Changing an antibody Fv against a PPOX class F420-dependent oxidoreductase

The starting design is a 238-residue antibody Fv, made of heavy chain (HC) and light chain (LC) variable domains, set against a PPOX class F420-dependent oxidoreductase. All structures and outcomes here are computed rather than measured, and real binding may differ.

Target sequence: MTLKQFEKQQYLNIETFRKNGQGVKTPVWFVQDGETLHVWTQAGSGKAKRIRNNSKVRVTPSTASGEPTGEWLDAQASTDESPASIKHVETLMKRKYKTMFYIFGMLGRLRGGAKYTDIKIKL

Starting design: VH: QVQLVESGGGVVRPGRSLRLSCAASGFTIREYTMNWVRQAPGKGLEWVAYIFLDPDNKYYRDSVKGRFTISRDDSKNTLYLQMNSLRTEDTAVYYCARNYIYEEKKNYYVAGMDVWGLGTTVTVSS VL: DIVMTQSPLSLSVTPGEPASISCRSSQSLLILGGFEVLDWYLQKPGHSPQLLIYLASNRFSGVPDRFSGSGSGTEYTLKISRVEAEDVGVYYCMQMLEIPFTFGQGTKLEIK

Predicted complex (target, then binder):
Amino acid sequence: MTLKQFEKQQYLNIETFRKNGQGVKTPVWFVQDGETLHVWTQAGSGKAKRIRNNSKVRVTPSTASGEPTGEWLDAQASTDESPASIKHVETLMKRKYKTMFYIFGMLGRLRGGAKYTDIKIKL
Amino acid sequence: QVQLVESGGGVVRPGRSLRLSCAASGFTIREYTMNWVRQAPGKGLEWVAYIFLDPDNKYYRDSVKGRFTISRDDSKNTLYLQMNSLRTEDTAVYYCARNYIYEEKKNYYVAGMDVWGLGTTVTVSS
Amino acid sequence: DIVMTQSPLSLSVTPGEPASISCRSSQSLLILGGFEVLDWYLQKPGHSPQLLIYLASNRFSGVPDRFSGSGSGTEYTLKISRVEAEDVGVYYCMQMLEIPFTFGQGTKLEIK
Repeated sequence: MTLKQFEKQQYLNIETFRKNGQGVKTPVWFVQDGETLHVWTQAGSGKAKRIRNNSKVRVTPSTASGEPTGEWLDAQASTDESPASIKHVETLMKRKYKTMFYIFGMLGRLRGGAKYTDIKIKL
Repeated sequence: QVQLVESGGGVVRPGRSLRLSCAASGFTIREYTMNWVRQAPGKGLEWVAYIFLDPDNKYYRDSVKGRFTISRDDSKNTLYLQMNSLRTEDTAVYYCARNYIYEEKKNYYVAGMDVWGLGTTVTVSS
Repeated sequence: DIVMTQSPLSLSVTPGEPASISCRSSQSLLILGGFEVLDWYLQKPGHSPQLLIYLASNRFSGVPDRFSGSGSGTEYTLKISRVEAEDVGVYYCMQMLEIPFTFGQGTKLEIK
């Protein structure tokens, strides 16, 4: 039931929390794989750092600008920087976002050599 | 200083082939996504083909798919367009163009085409 | 395919007066991160195109500040605050969000 609101949705807004409890809301690309929502992002990003310190997050489907299109739900998130996890999420992202992923997603990985992480989200 | 120069245009009959070259100077094409854009006489601009940093990622407008091949030789700093089975509607000035790569907070975006060649003319007529 | 529709298709302007060119897309050009993937070009007579505005509102290096871009979603505008003689040519909007990449029809700007 709760996962159903993410079906056929283009974007996710994820709220991650600073040490002082302040929430930071970030629209992201995501893909659903079974019971898990995946986000692909730079390992050094603010959202990845916040999740490593505090696994509690909130999520909702959203517009590209971050406006919620569903209900905010509590969830647990973890990072996985293993090559297998990164390859898996990249495969899913290529399938969902097609040429947009190559043009806008992969540039940073290919050009800059930045390290990436899978973010696994369980409701 | 930064420059793109096309060559290889000419007058050919329908069904023939031409190979266009685009030589870059003042920068290395290895770091950029590249395009071919054409303009038929008296008409507007029409995007033809795009090649990514990974040269296996190539995209074409439908009307040239299967007939044209974009490629890059980063060691020669040169972009190519192999044009097979040419038709009269392929008659145009062909430009090569480099994408501007916009960086913000370690995110990269393909923004417009900031460097254009002078163009090379392809005329397909019987 | 994303259709780009420009208005007007031609424009005759007295030097020193403002000009405004509209571009409408058949679908949203917004990407994640808040950018609109729309660019503006000028093709001066006898020349190859040159980039004016990238990502809807960013002035490319060396472009005079009398040029500005705005808009969001499906509606975009290029404005020239004071038209000068060297601004003559054909203006194109272009989207690079989705293959095939597409231009508008062009807007020919002339001096009265």

Numbering is sequential along each chain, and residues without an HC or LC label belong to the target.

The Fv sits mainly on a largely hydrophobic helical stretch from Thr99 to Arg111. HC Phe52 lies against Tyr102, Met106, Leu107 and Leu110, while HC Leu53, HC Ile101 and HC Tyr108 gather around Leu107 and Arg111. HC Glu31 forms a salt bridge with that arginine. CDR-L3 meets Thr99 and Ile103, and CDR-L1 covers Phe104 and reaches a second patch formed by Tyr11, Pro27, Val28, Trp29 and Ala64. Each mutant is made from, and compared with, the best design so far, called the parent.

Mutant 1. HC Y32L in CDR-H1 and LC M96W in CDR-L3 replace residues that only graze Arg111 and Phe104, respectively. Following these changes, the Fv is predicted to bind much more weakly. No reliable pose emerges, so contacts cannot explain the loss, though a bulky tryptophan might crowd the neighboring loops.

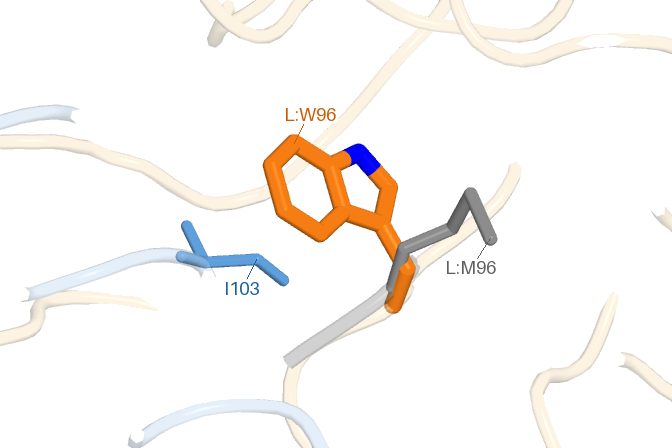
LC M96W near Ile103, with the parent overlaid on the new pose, the old side chain in gray, the new one in orange and the target residue in blue. Dashes in these pictures mark polar contacts in a single prediction; the text counts only contacts that most of the models share.

Mutant 2. HC Y108M replaces a CDR-H3 tyrosine that rests on Leu107, Gly108 and Arg111. This mutant's affinity is estimated to be far lower than the parent's, and its position on the target becomes uncertain. A broad, rigid ring probably covers the helix surface around a glycine better than a flexible methionine can.

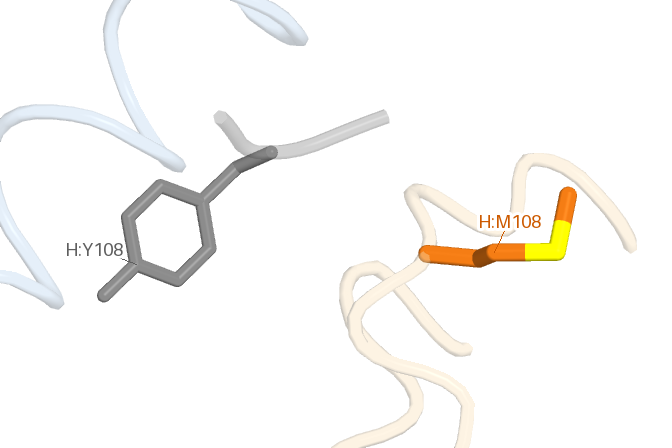
HC Y108M, with the parent overlaid on the new pose and no target residue near enough to draw.

Mutant 3. HC N57V alters a CDR-H2 asparagine that leans on Tyr102. Put simply, the change is expected to make the Fv stick more tightly, and this mutant becomes the parent. Valine touches the same tyrosine. Its compact, nonpolar side chain likely suits the aromatic ring better than an amide that must shed water to pack there.

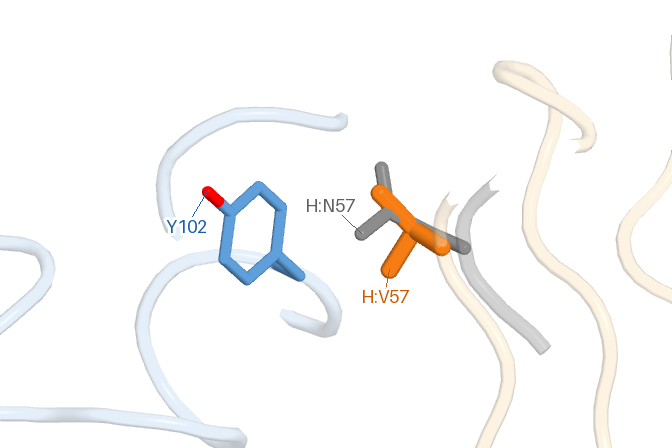
HC N57V beside Tyr102.

Mutant 4. HC V57D changes that contact with Tyr102 again, and LC I31M replaces a CDR-L1 isoleucine lying against Phe104. In the prediction, the pair appears to impair binding severely. The Fv cannot be placed with confidence. Pressing a negative charge against an aromatic ring may be costly, but the methionine could also contribute.

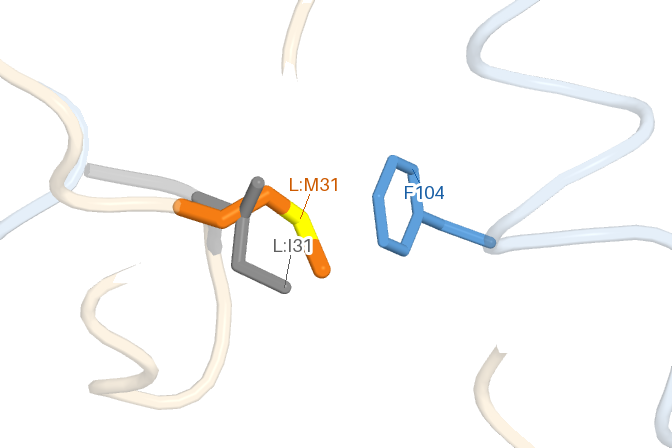
LC I31M beside Phe104.

Mutant 5. HC Y109V shrinks a CDR-H3 residue that brushes Phe104 and Leu107, while LC V37Y enlarges a CDR-L1 residue packed against Phe104. The mutant is modelled as a much weaker binder than the parent. With no trustworthy pose, the cause stays open: the new tyrosine may not fit, or the lost one may have braced CDR-H3.

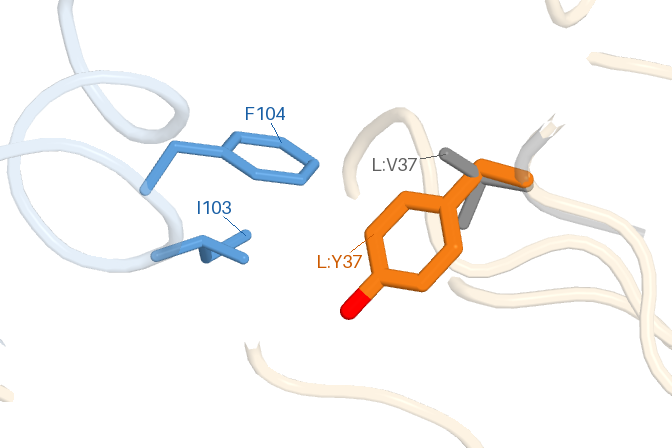
LC V37Y with Ile103 and Phe104.

Mutant 6. HC V110A trims a CDR-H3 side chain touching Ile103, and LC L32P replaces the CDR-L1 leucine on Tyr11, Pro27, Val28, Trp29 and Ala64. Following these changes, the Fv is predicted to bind more strongly, and both are kept. Proline retains the leucine's partners, and HC Ala110 makes a backbone-to-backbone hydrogen bond with Ile103. Elsewhere, HC Glu31 regains its salt bridge with Arg111, HC Asn107 hydrogen-bonds to Gln42, and HC Tyr109 settles onto Phe104. Alanine may let the loop approach the helix, and proline may stiffen CDR-L1, but their contributions cannot be separated.

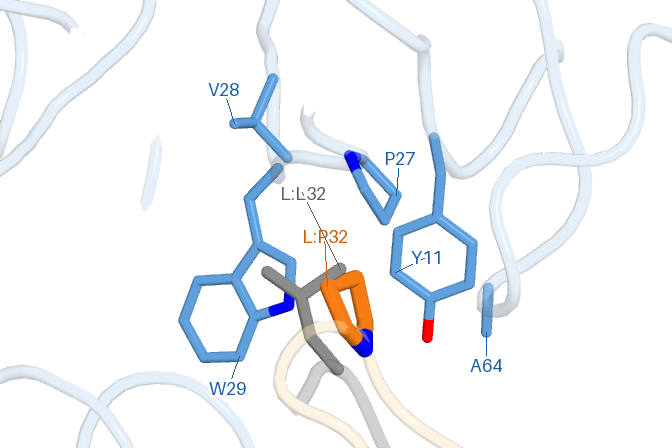
LC L32P with Tyr11, Pro27, Val28, Trp29 and Ala64.

Mutant 7. HC V57L lengthens the side chain facing Tyr102. The mutant's affinity is estimated to be lower than the parent's. Leucine still reaches Tyr102, but HC Leu53 leaves Leu110, and the backbone hydrogen bonds from HC Glu31 to Arg111 and HC Ala110 to Ile103 disappear. Being nonpolar seems insufficient here, and the extra length may nudge the Fv out of register with the helix.

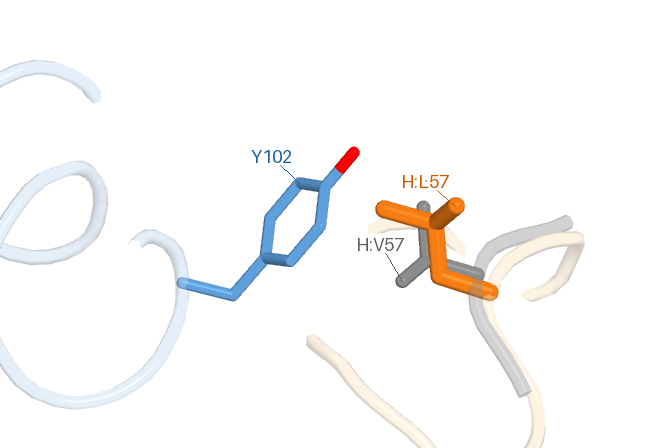
HC V57L beside Tyr102.

Mutant 8. LC F35L changes a CDR-L1 residue with no lasting target contact, and LC I99V shortens a CDR-L3 residue resting on Thr99. Put simply, the pair is expected to tighten binding, and both changes join the parent. LC Leu35 now meets Phe104, while LC Val99 stays on Thr99. Leucine may fit beside Phe104 where the larger ring could not, although either change could supply the gain.

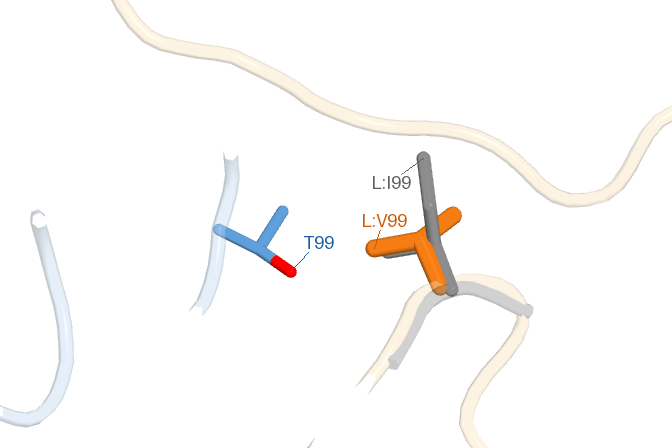
LC I99V beside Thr99.

Mutant 9. HC I29V and HC T33V alter two CDR-H1 residues, neither in steady contact with the target. Together they appear to improve predicted binding, and both are carried forward. Neither valine engages the target. However, HC Tyr50 now packs against and hydrogen-bonds to Thr99, which HC Tyr59 releases, and HC Leu53 picks up Arg111. The benefit is presumably indirect, perhaps through packing within the Fv that repositions CDR-H2.

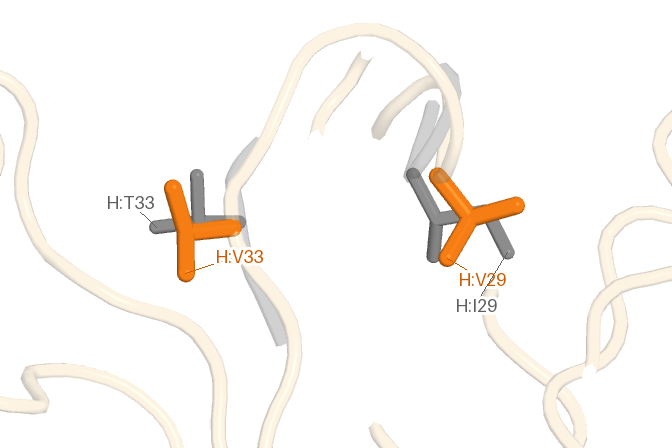
HC I29V and HC T33V, with no target residue near enough to draw.

Mutant 10. HC V57N and HC A110V restore two starting residues, replacing the valine on Tyr102 and the alanine that touches and hydrogen-bonds to Ile103. The mutant is computed to be a much weaker binder than the parent. Both side chains keep their partners, but the backbone bond to Ile103 is gone. HC Tyr50 loses its hydrogen bond to Thr99, HC Phe52 leaves Leu107, and HC Tyr59 shifts from Tyr102 to Thr99. This fits the idea that a nonpolar residue at HC 57 and a small one at HC 110 help seat the helix.

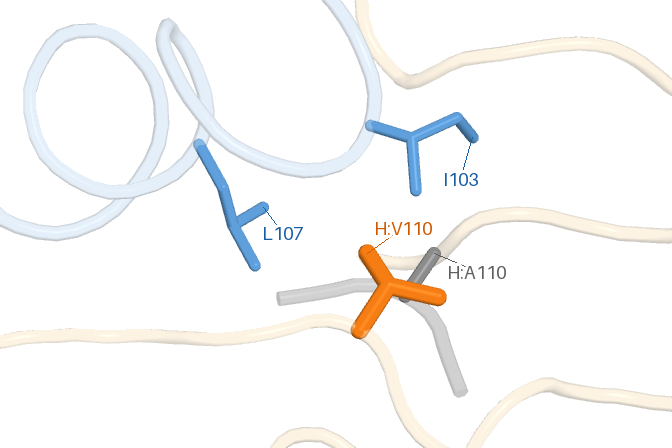
HC A110V with Ile103 and Leu107.

Mutant 11. HC V57N, facing Tyr102, now accompanies HC I101W, which replaces a CDR-H3 isoleucine against Leu107 and Arg111. Following these changes, the Fv is predicted to bind far more weakly. Both positions retain their partners, and HC Tyr108 gains a backbone-to-backbone hydrogen bond with Gly108, but HC Tyr59 loses Tyr102 and LC Leu35 loses Phe104. Tryptophan may tilt the interface, though asparagine was already the poorer option at HC 57 and probably shares the cost.

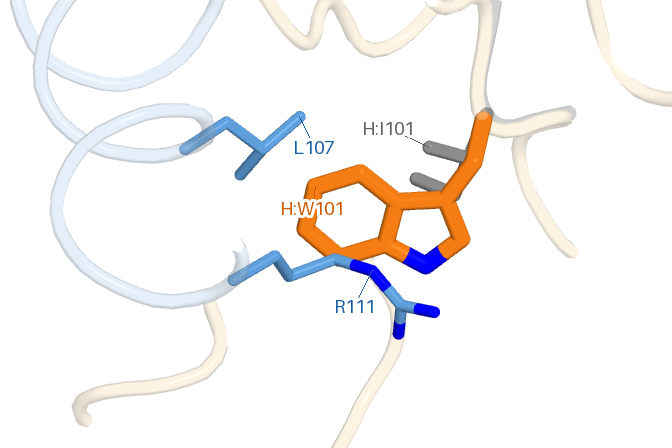
HC I101W with Leu107 and Arg111.

Mutant 12. HC V57I and HC Y59N change two CDR-H2 residues that both lie against Tyr102. The pair appears to impair modelled binding. Isoleucine stays on Tyr102, whereas HC Asn59 trades that contact for a hydrogen bond to Thr99, and LC Ile31 loses a contact with Met100. The new bond may not repay the lost aromatic packing, and isoleucine, like leucine, may be too large at HC 57.

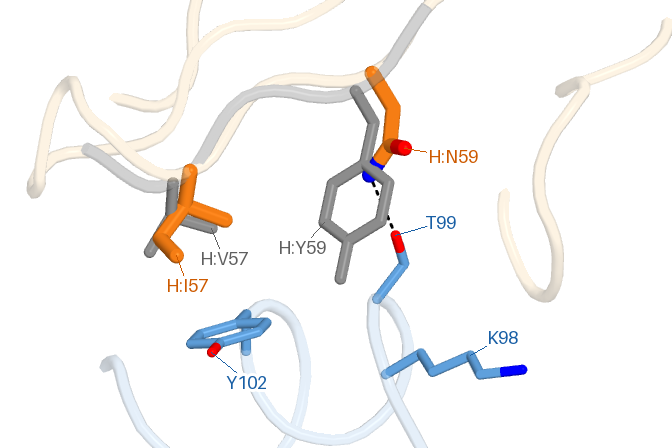
HC Y59N and HC V57I with Lys98, Thr99 and Tyr102.

Mutant 13. HC D56S in CDR-H2 and HC K105N in CDR-H3 remove two charges that have no stable contact with the target. In predicted binding, the mutant is about the same as the parent, which is retained. The new residues also stay clear of the target, so these positions probably face solvent and tolerate other polar side chains.

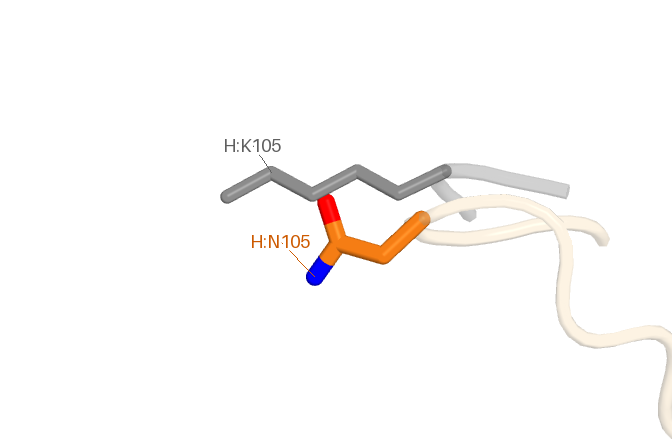
HC K105N, with no target residue near enough to draw.

Mutant 14. HC I101P replaces the isoleucine on Leu107 and Arg111, and LC M96D replaces a methionine that skims Ile103 and Phe104. Following these changes, binding is expected to be much weaker. Proline keeps only Arg111, and aspartate remains at the fringe of Ile103 and Phe104. HC Tyr50 gains Ile103 and HC Tyr59 gains Thr99, but HC Leu53 loses Arg111, LC Ile31 loses Met100, and LC Leu35 loses Phe104. Proline may distort CDR-H3, and a charge is likely unwelcome beside two hydrophobic side chains.

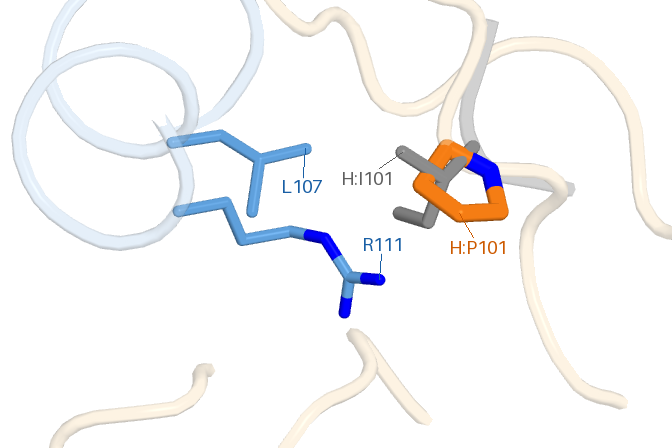
HC I101P with Leu107 and Arg111.

The best design overall is mutant 9, which carries HC I29V, T33V, N57V and V110A together with LC L32P, F35L and I99V. It is predicted to bind far better than the starting design, and its interface is modelled with confidence.

Final design: VH: QVQLVESGGGVVRPGRSLRLSCAASGFTVREYVMNWVRQAPGKGLEWVAYIFLDPDVKYYRDSVKGRFTISRDDSKNTLYLQMNSLRTEDTAVYYCARNYIYEEKKNYYAAGMDVWGLGTTVTVSS VL: DIVMTQSPLSLSVTPGEPASISCRSSQSLLIPGGLEVLDWYLQKPGHSPQLLIYLASNRFSGVPDRFSGSGSGTEYTLKISRVEAEDVGVYYCMQMLEVPFTFGQGTKLEIK

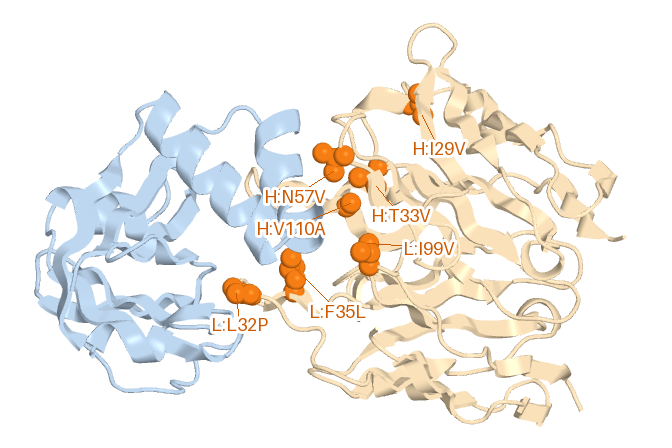
The final complex, with the target in pale blue, the Fv in pale orange and side chains that differ from the start as orange spheres.

For this target, the predictions favor a close, mostly nonpolar fit along the helix from Thr99 to Arg111. HC Phe52, HC Leu53, HC Ile101 and HC Tyr108 surround Leu107, and the ring at HC 108 looks especially worth keeping. Against Tyr102, valine is the best residue tried at HC 57, with tyrosine alongside at HC 59. Only HC 57 and HC 108 are tested singly, so the other preferences are less certain.

Paired changes favor a small alanine at HC 110, where the backbone bonds to Ile103, proline at LC 32 on the patch around Trp29, and valines at HC 29, HC 33 and LC 99. Phe104 appears well served by aliphatic side chains at LC 31, LC 35 and LC 37, together with HC Tyr109. Hydrogen bonds to Thr99, Arg111 and Gln42 border this core. The predictions argue against aspartate beside the hydrophobic helix face, large aromatics in place of smaller nonpolar residues, proline at HC 101, and extra length at HC 57.